User: What surface does this nanobody cover on its target, a PhnB-like domain-containing protein from an Erysipelotrichaceae bacterium?

Target: MIVPFMNFHGQCEEAVLYYQKIFNFTDPFFLKFAMVPNVPFAIPEDYGNKIMFTEFTIADQKVFACDVYPGMPSNVGQSVSLNVIHSSLDDIQSWFDALSKDGIVGMPIQATTWAPQYGSCTDKYGIVWQFSWNK

Starting nanobody: QVQLQESGGGLVQAGGSLRLSCAVSGISSSDYQAYWYRQAPGKQRELVAIITMLDLTGYADSAKGRFTISRDNTKNTVYLQMDNLKPEDTAVYYCNADDGVDSYWGQGTQVTVSS

Co-folded model of the target and the binder:
């Protein structure tokens, strides 16, 4: 099993709550650095409330997220994206519109040679999303 | 059908120890995140400990350093080892399992700590 793992740099809780409003998944639990005993490294003074681990579900797929330790590389690329495959075009259109509102549209929802309706966008956190309607 | 059954509660003197068990059935030990919550009379239910699907553990401030959550995957059982118990630890303790789709609760086990 492969699970997408979203890596943030201090904004994980904000981002996951933003996705919750869009995708309407159940309340996630945020495991904060301050809750974890015996970490092998010093936690910066203001990092205790940052997220060591959380999980949620989008379109029946489990997703993990965290705030990486300060000083870890910040490289938001496009080599990997999240492709949401879903049977409701109304849901796809709504999710696409919400994610792209404060982001960048790659391809508007439209018919393509590989999907009856497809769209792509990058959200305000730099996450690249694709949506594929599977009728 | 997923079922959770807590056990190991009881009466103990301050400074003592108890080990709570949560026997889980109807779901694989690799498919859920587990929690211990507690609720004292007249108070809101509060988190005590968590063990994630990646076996990361976390604790509320009131439990950190005294309580240890663990899981035995061969028995599909979640444990809460409670050491150095205090009267303020008196509560009904609830096991919770969450598979990302549904959340399952046990009926609770009473822990009473006398001074």

Reply: It covers a patch of strands and the neighboring loops and helix. The target presents aromatic Phe29, Phe53 and Phe64, charged Glu55 and Lys62, and a stretch from Ala34 to Pro37. The binder meets these with its three CDR loops and some framework residues. Numbering is sequential along each chain, not by an antibody scheme. All structures and binding effects here are computed, with no experimental test.

User: Does M53K/Y59V improve binding, or is it a liability?

Reply: It's a predicted liability, so the starting design remains the current lead. Binder Met53 lies against target Glu55 and Lys62, while binder Tyr59 rests on target Pro37 and hydrogen-bonds to Met35, backbone to backbone. The variant has no reliable docked position. Lysine may clash electrostatically with Lys62, and valine may cover Pro37 poorly, but their effects can't be separated.

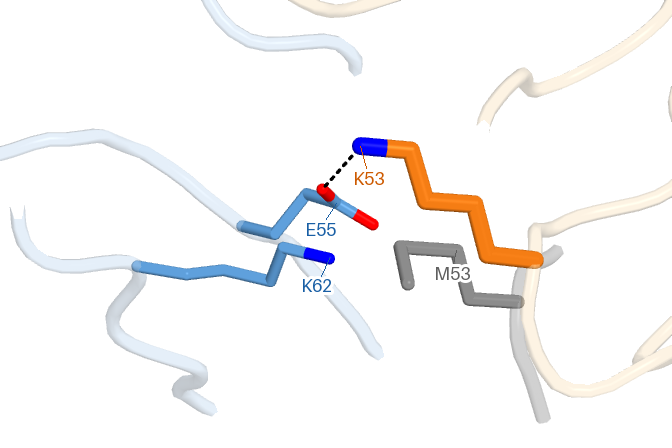
M53K beside target Glu55 and Lys62, with the old side chain gray, the new one orange and target residues blue. The close-ups each come from a single predicted structure, whose polar contacts are dashed; some don't hold up in repeat predictions, and the text doesn't count them.

User: Should L56I go into the affinity-maturation round?

Reply: Yes; it seems to boost predicted binding, and it joins the lead. In CDR2, Leu56 contacts only target Phe53, whereas isoleucine also reaches Leu31 and Met52. Branching nearer the backbone apparently suits this hydrophobic patch.

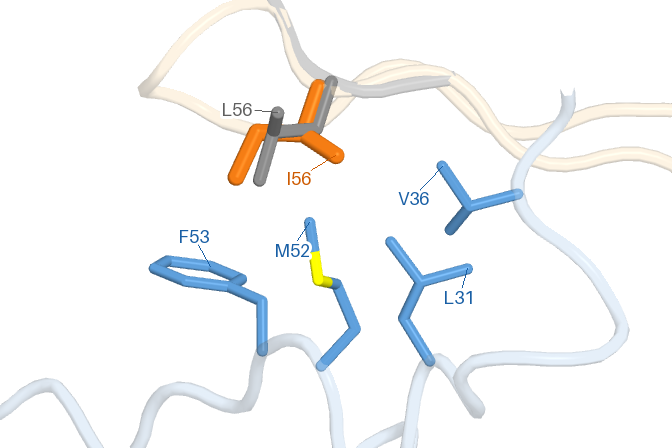
L56I with target Leu31, Val36, Met52 and Phe53.

User: Is Q33V/Y35D expected to be affinity-enhancing or affinity-reducing?

Reply: Expected to be reducing. In CDR1, valine keeps Gln33's contact with target Glu55, but aspartate loses Tyr35's contact with target Phe29. Binder Met53 gains a backbone hydrogen bond to Glu55, and binder Val101 meets target Thr57. These may not make up for uncovering an aromatic ring, though neither mutation is isolated.

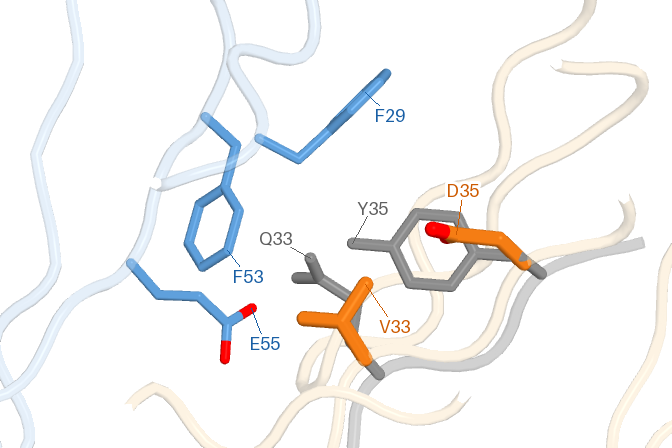
Q33V/Y35D with target Phe29, Phe53 and Glu55.

User: Weaker or stronger: the binder with Y35F/T52I?

Reply: Weaker, by prediction. Phenylalanine still meets target Phe29, and isoleucine adds target Leu31 to Thr52's contact with Phe53. However, binder Met53 leaves target Glu55, and binder Leu54 leaves target Phe53 and Phe64. Extra bulk at position 52 may displace its CDR2 neighbors, although the missing tyrosine hydroxyl could also matter.

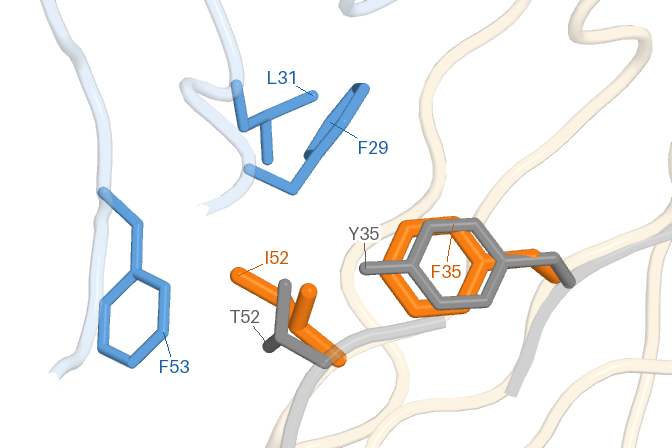
Y35F/T52I with target Phe29, Leu31 and Phe53.

User: Claim: the G100I variant is a better binder than the current lead. Agree or disagree?

Reply: Disagree; it's predicted to be about equal, and the lead keeps glycine. This CDR3 position retains its backbone hydrogen bond to target Thr26, and isoleucine adds contact with Glu55, Phe56 and Lys62. Binder Asp99 loses its backbone bond to Lys62, perhaps canceling the gain.

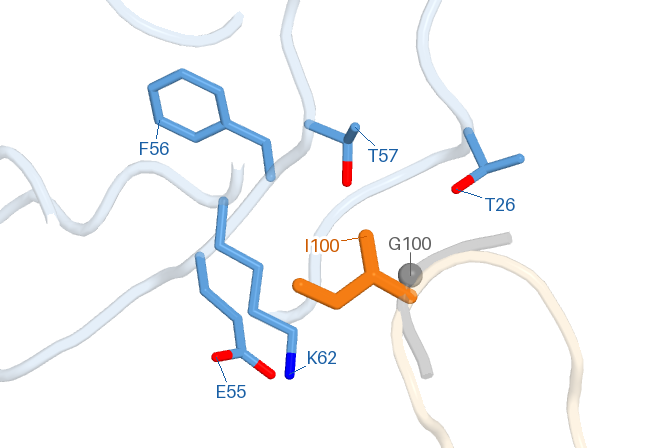
G100I with target Thr26, Glu55, Phe56, Thr57 and Lys62.

User: Does T57P help binding or hurt it?

Reply: Neither; it's neutral in the model and isn't kept. Threonine and proline both just graze target Met35, Val36 and Pro37. Binder Ile56 loses contact with target Phe53, with no evident cost.

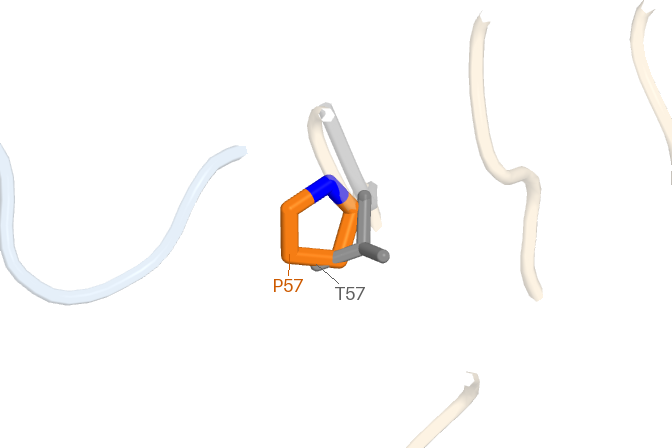
T57P, with no target residue close enough to draw.

User: Should G58L be included in affinity maturation?

Reply: No; it seems to undermine predicted binding severely. Binder Gly58 lightly brushes target Leu31, Met35 and Val36, and with leucine no convincing complex emerges. There is probably too little room for a large side chain.

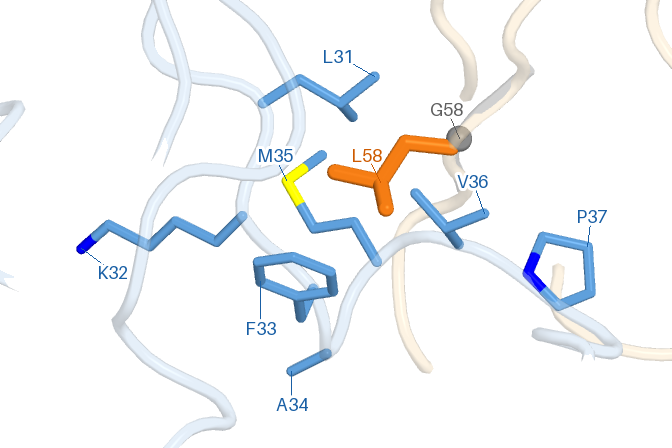
G58L laid onto the lead's pose, with the target stretch from Leu31 to Pro37.

User: Would you expect Y35K/G58D to enhance affinity or reduce it?

Reply: It's expected to reduce it. The binder shifts, and Lys35 finds no lasting partner, while Asp58 and Thr52 now meet target Phe29. New hydrogen bonds link binder Met53's backbone to Glu55 and binder Asp98 to Thr26. But binder Leu47 leaves Phe29, and Tyr59 loses both Met35 and Pro37. Either added charge could be unsettling this largely nonpolar region.

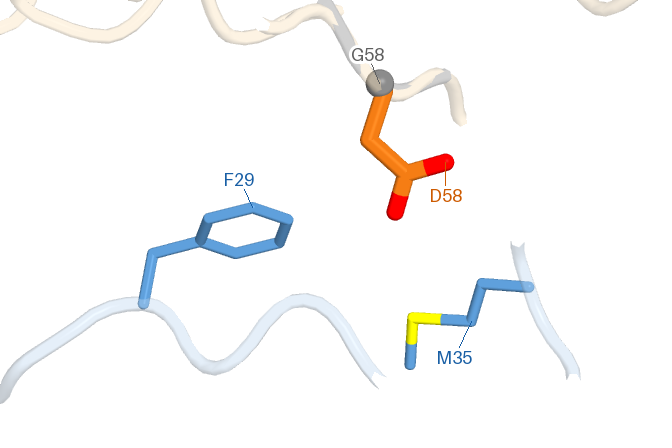
G58D with target Phe29 and Met35, the old binder laid onto the new pose.

User: Is the binder weaker or stronger with T57I?

Reply: Neither, as modeled, so threonine stays. Isoleucine likewise only skims target Met35, Val36 and Pro37, suggesting that this side chain contributes little. Elsewhere, binder Asp98 comes close to target Glu55, a pairing of like charges.

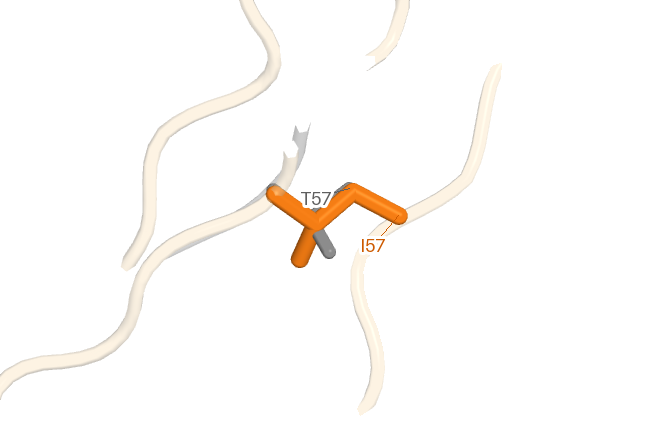
T57I, with no target residue near enough to show.

User: Claim: Y59W binds better than the current lead. Agree or disagree?

Reply: Disagree; it's predicted to bind worse. Tryptophan preserves the backbone bond to target Met35 and the contact with Pro37, but the binder's framework Lys64 loses its hydrogen bond to target Ala34's backbone. The larger ring may crowd that neighbor.

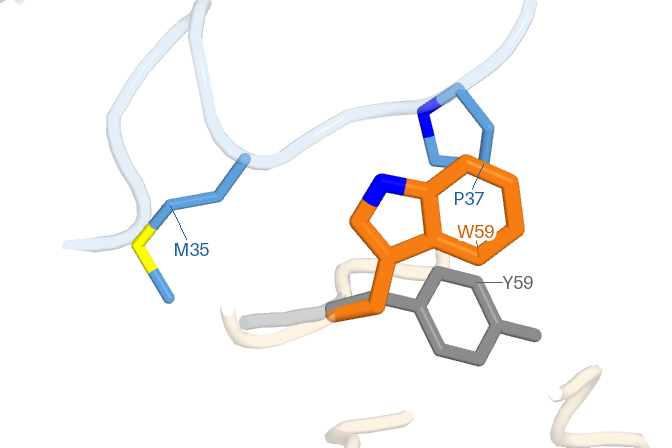
Y59W with target Met35 and Pro37.

User: Is L54E/Y59I an improvement or a liability?

Reply: A large liability, by prediction, with no dependable binding arrangement. Binder Leu54 normally sits against target Phe53 and Phe64, where burying a glutamate would be costly. Isoleucine also removes the ring resting on target Pro37, so either mutation could be responsible.

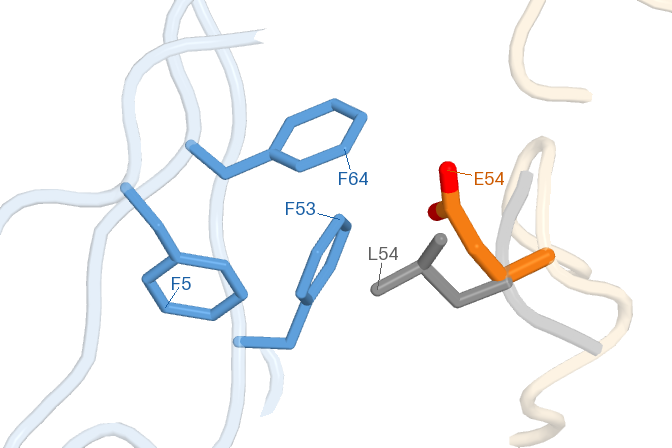
L54E with target Phe5, Phe53 and Phe64.

User: Should M53I go into the maturation round?

Reply: Yes; modeled binding improves, and it joins L56I in the lead. Methionine contacts target Glu55 and Lys62. Isoleucine gives up Glu55, keeps Lys62 and gains target Phe53 and Phe64. Those rings are plausibly better partners for a hydrophobic side chain than an acid is.

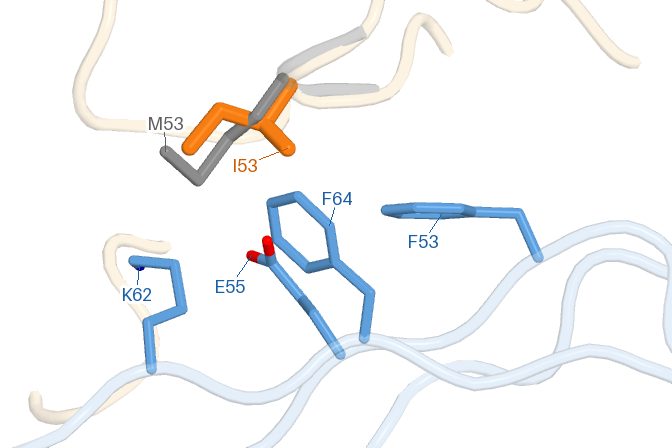
M53I with target Phe53, Glu55, Lys62 and Phe64.

User: Is V101D expected to raise affinity or lower it?

Reply: Expected to do neither, so the lead is unchanged. Valine at this CDR3 position makes only glancing contact with target Thr26, and so does aspartate. The charge seems tolerated but finds no partner in this variant.

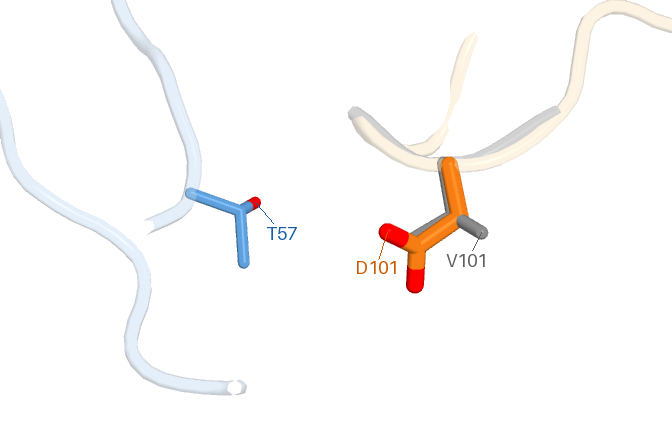
V101D with target Thr57.

User: Weaker or stronger with Y59F?

Reply: Neither, in the prediction, and tyrosine stays. Phenylalanine keeps the backbone bond to target Met35 and the contact with Pro37. The hydroxyl appears dispensable, and given the tryptophan result, ring size seems to matter more.

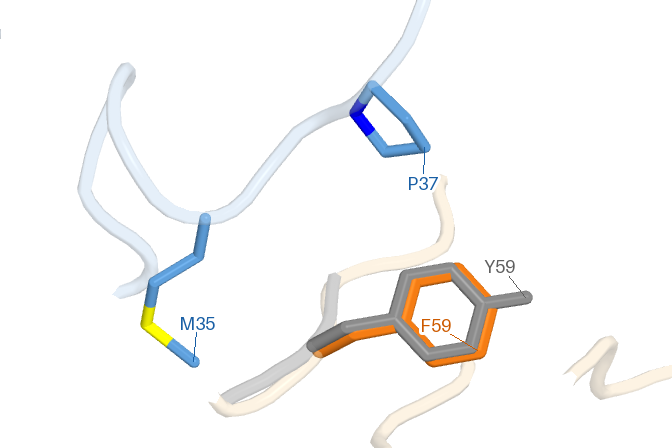
Y59F with target Met35 and Pro37.

User: Claim: L54E/G100I outbinds the current lead. Agree or disagree?

Reply: Disagree; it's predicted to bind far worse. No trustworthy pose remains to show Leu54's contacts with target Phe53 and Phe64, or Gly100's bond to Thr26, surviving the change. G100I alone is neutral in an earlier lead, and both L54E variants fare very poorly, so glutamate against those rings is the likely cause.

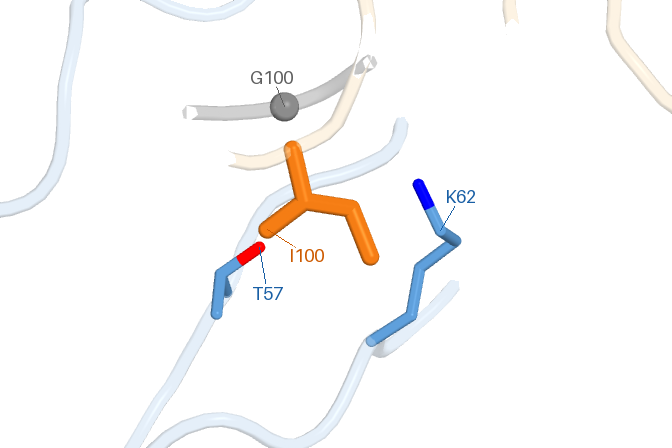
G100I laid onto the lead's pose, with target Thr57 and Lys62.

User: Does D98R/V101D improve binding, or is it a liability?

Reply: It improves predicted binding, and both mutations enter the lead. Binder Asp98 hardly contacts target Glu55, whereas arginine hydrogen-bonds to the backbone of target Asp27. Binder Asp101 now nestles against target Thr26, hydrogen-bonding to its side chain and backbone. Binder Asp99 trades its backbone bond to target Lys62 for a salt bridge.

Since V101D alone is neutral, the gain seems to need arginine, perhaps because it removes an acid near Glu55 and repositions CDR3. Whether D98R would suffice alone is unknown.

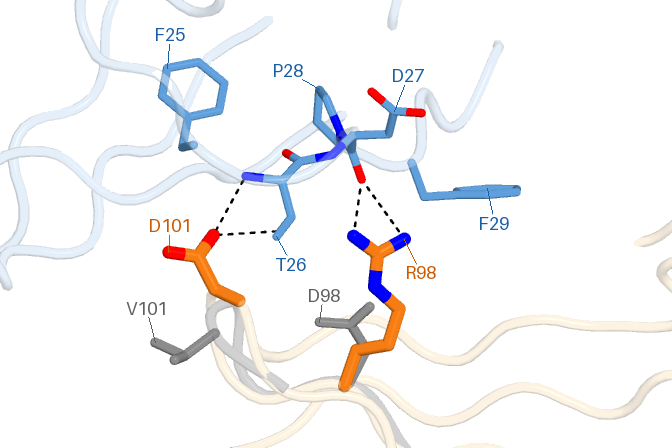
D98R/V101D with target Phe25, Thr26, Asp27, Pro28 and Phe29.

User: Should T57P/D99H be taken into affinity maturation?

Reply: Optional; predicted binding seems unaffected, and the lead stays as it is. Proline again only grazes target Met35 through Pro37. Histidine replaces Asp99's salt bridge to target Lys62 with a faint contact, and binder Asp31 loses its backbone bond to that lysine. The contacts don't explain why these losses cost so little.

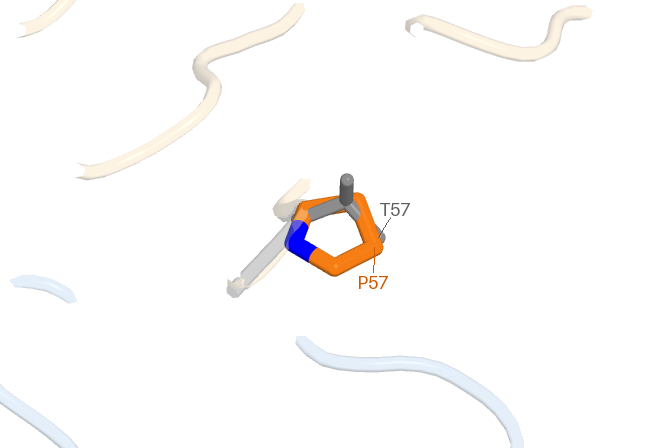
T57P, with no target residue within drawing distance.

User: Which design comes out best overall?

Reply: The one carrying M53I/L56I/D98R/V101D. It is predicted to bind far better than the starting nanobody, with moderate confidence in the modeled interface.

Final nanobody: QVQLQESGGGLVQAGGSLRLSCAVSGISSSDYQAYWYRQAPGKQRELVAIITILDITGYADSAKGRFTISRDNTKNTVYLQMDNLKPEDTAVYYCNARDGDDSYWGQGTQVTVSS

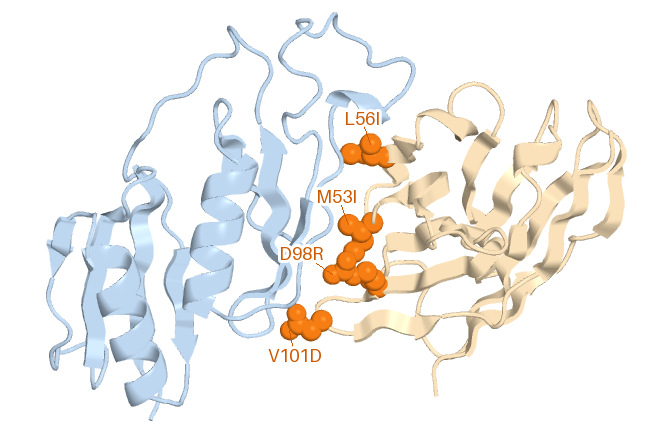
The whole final complex, with the target pale blue, the binder pale orange and the side chains that differ from the start as orange spheres.

User: So what does this target want from a binder?

Reply: The predictions favor hydrophobic CDR2 side chains over target Leu31, Met52, Phe53 and Phe64, with isoleucine at binder positions 53 and 56 and leucine at 54. Binder Tyr35, Leu47 and Ile50 cover target Phe29. Position 59 suits tyrosine or phenylalanine against target Pro37, with its backbone bonded to Met35 and binder Lys64 reaching Ala34. In CDR3, they favor Arg98 together with Asp101, hydrogen-bonding to target Asp27 and Thr26. Binder positions 57, 99 and 100 appear to tolerate the substitutions tried.

They disfavor bulk in place of Gly58, tryptophan at 59 and, most likely, an acid at 54. Charges at binder positions 35 and 53 also look risky, though that evidence comes only from paired mutations.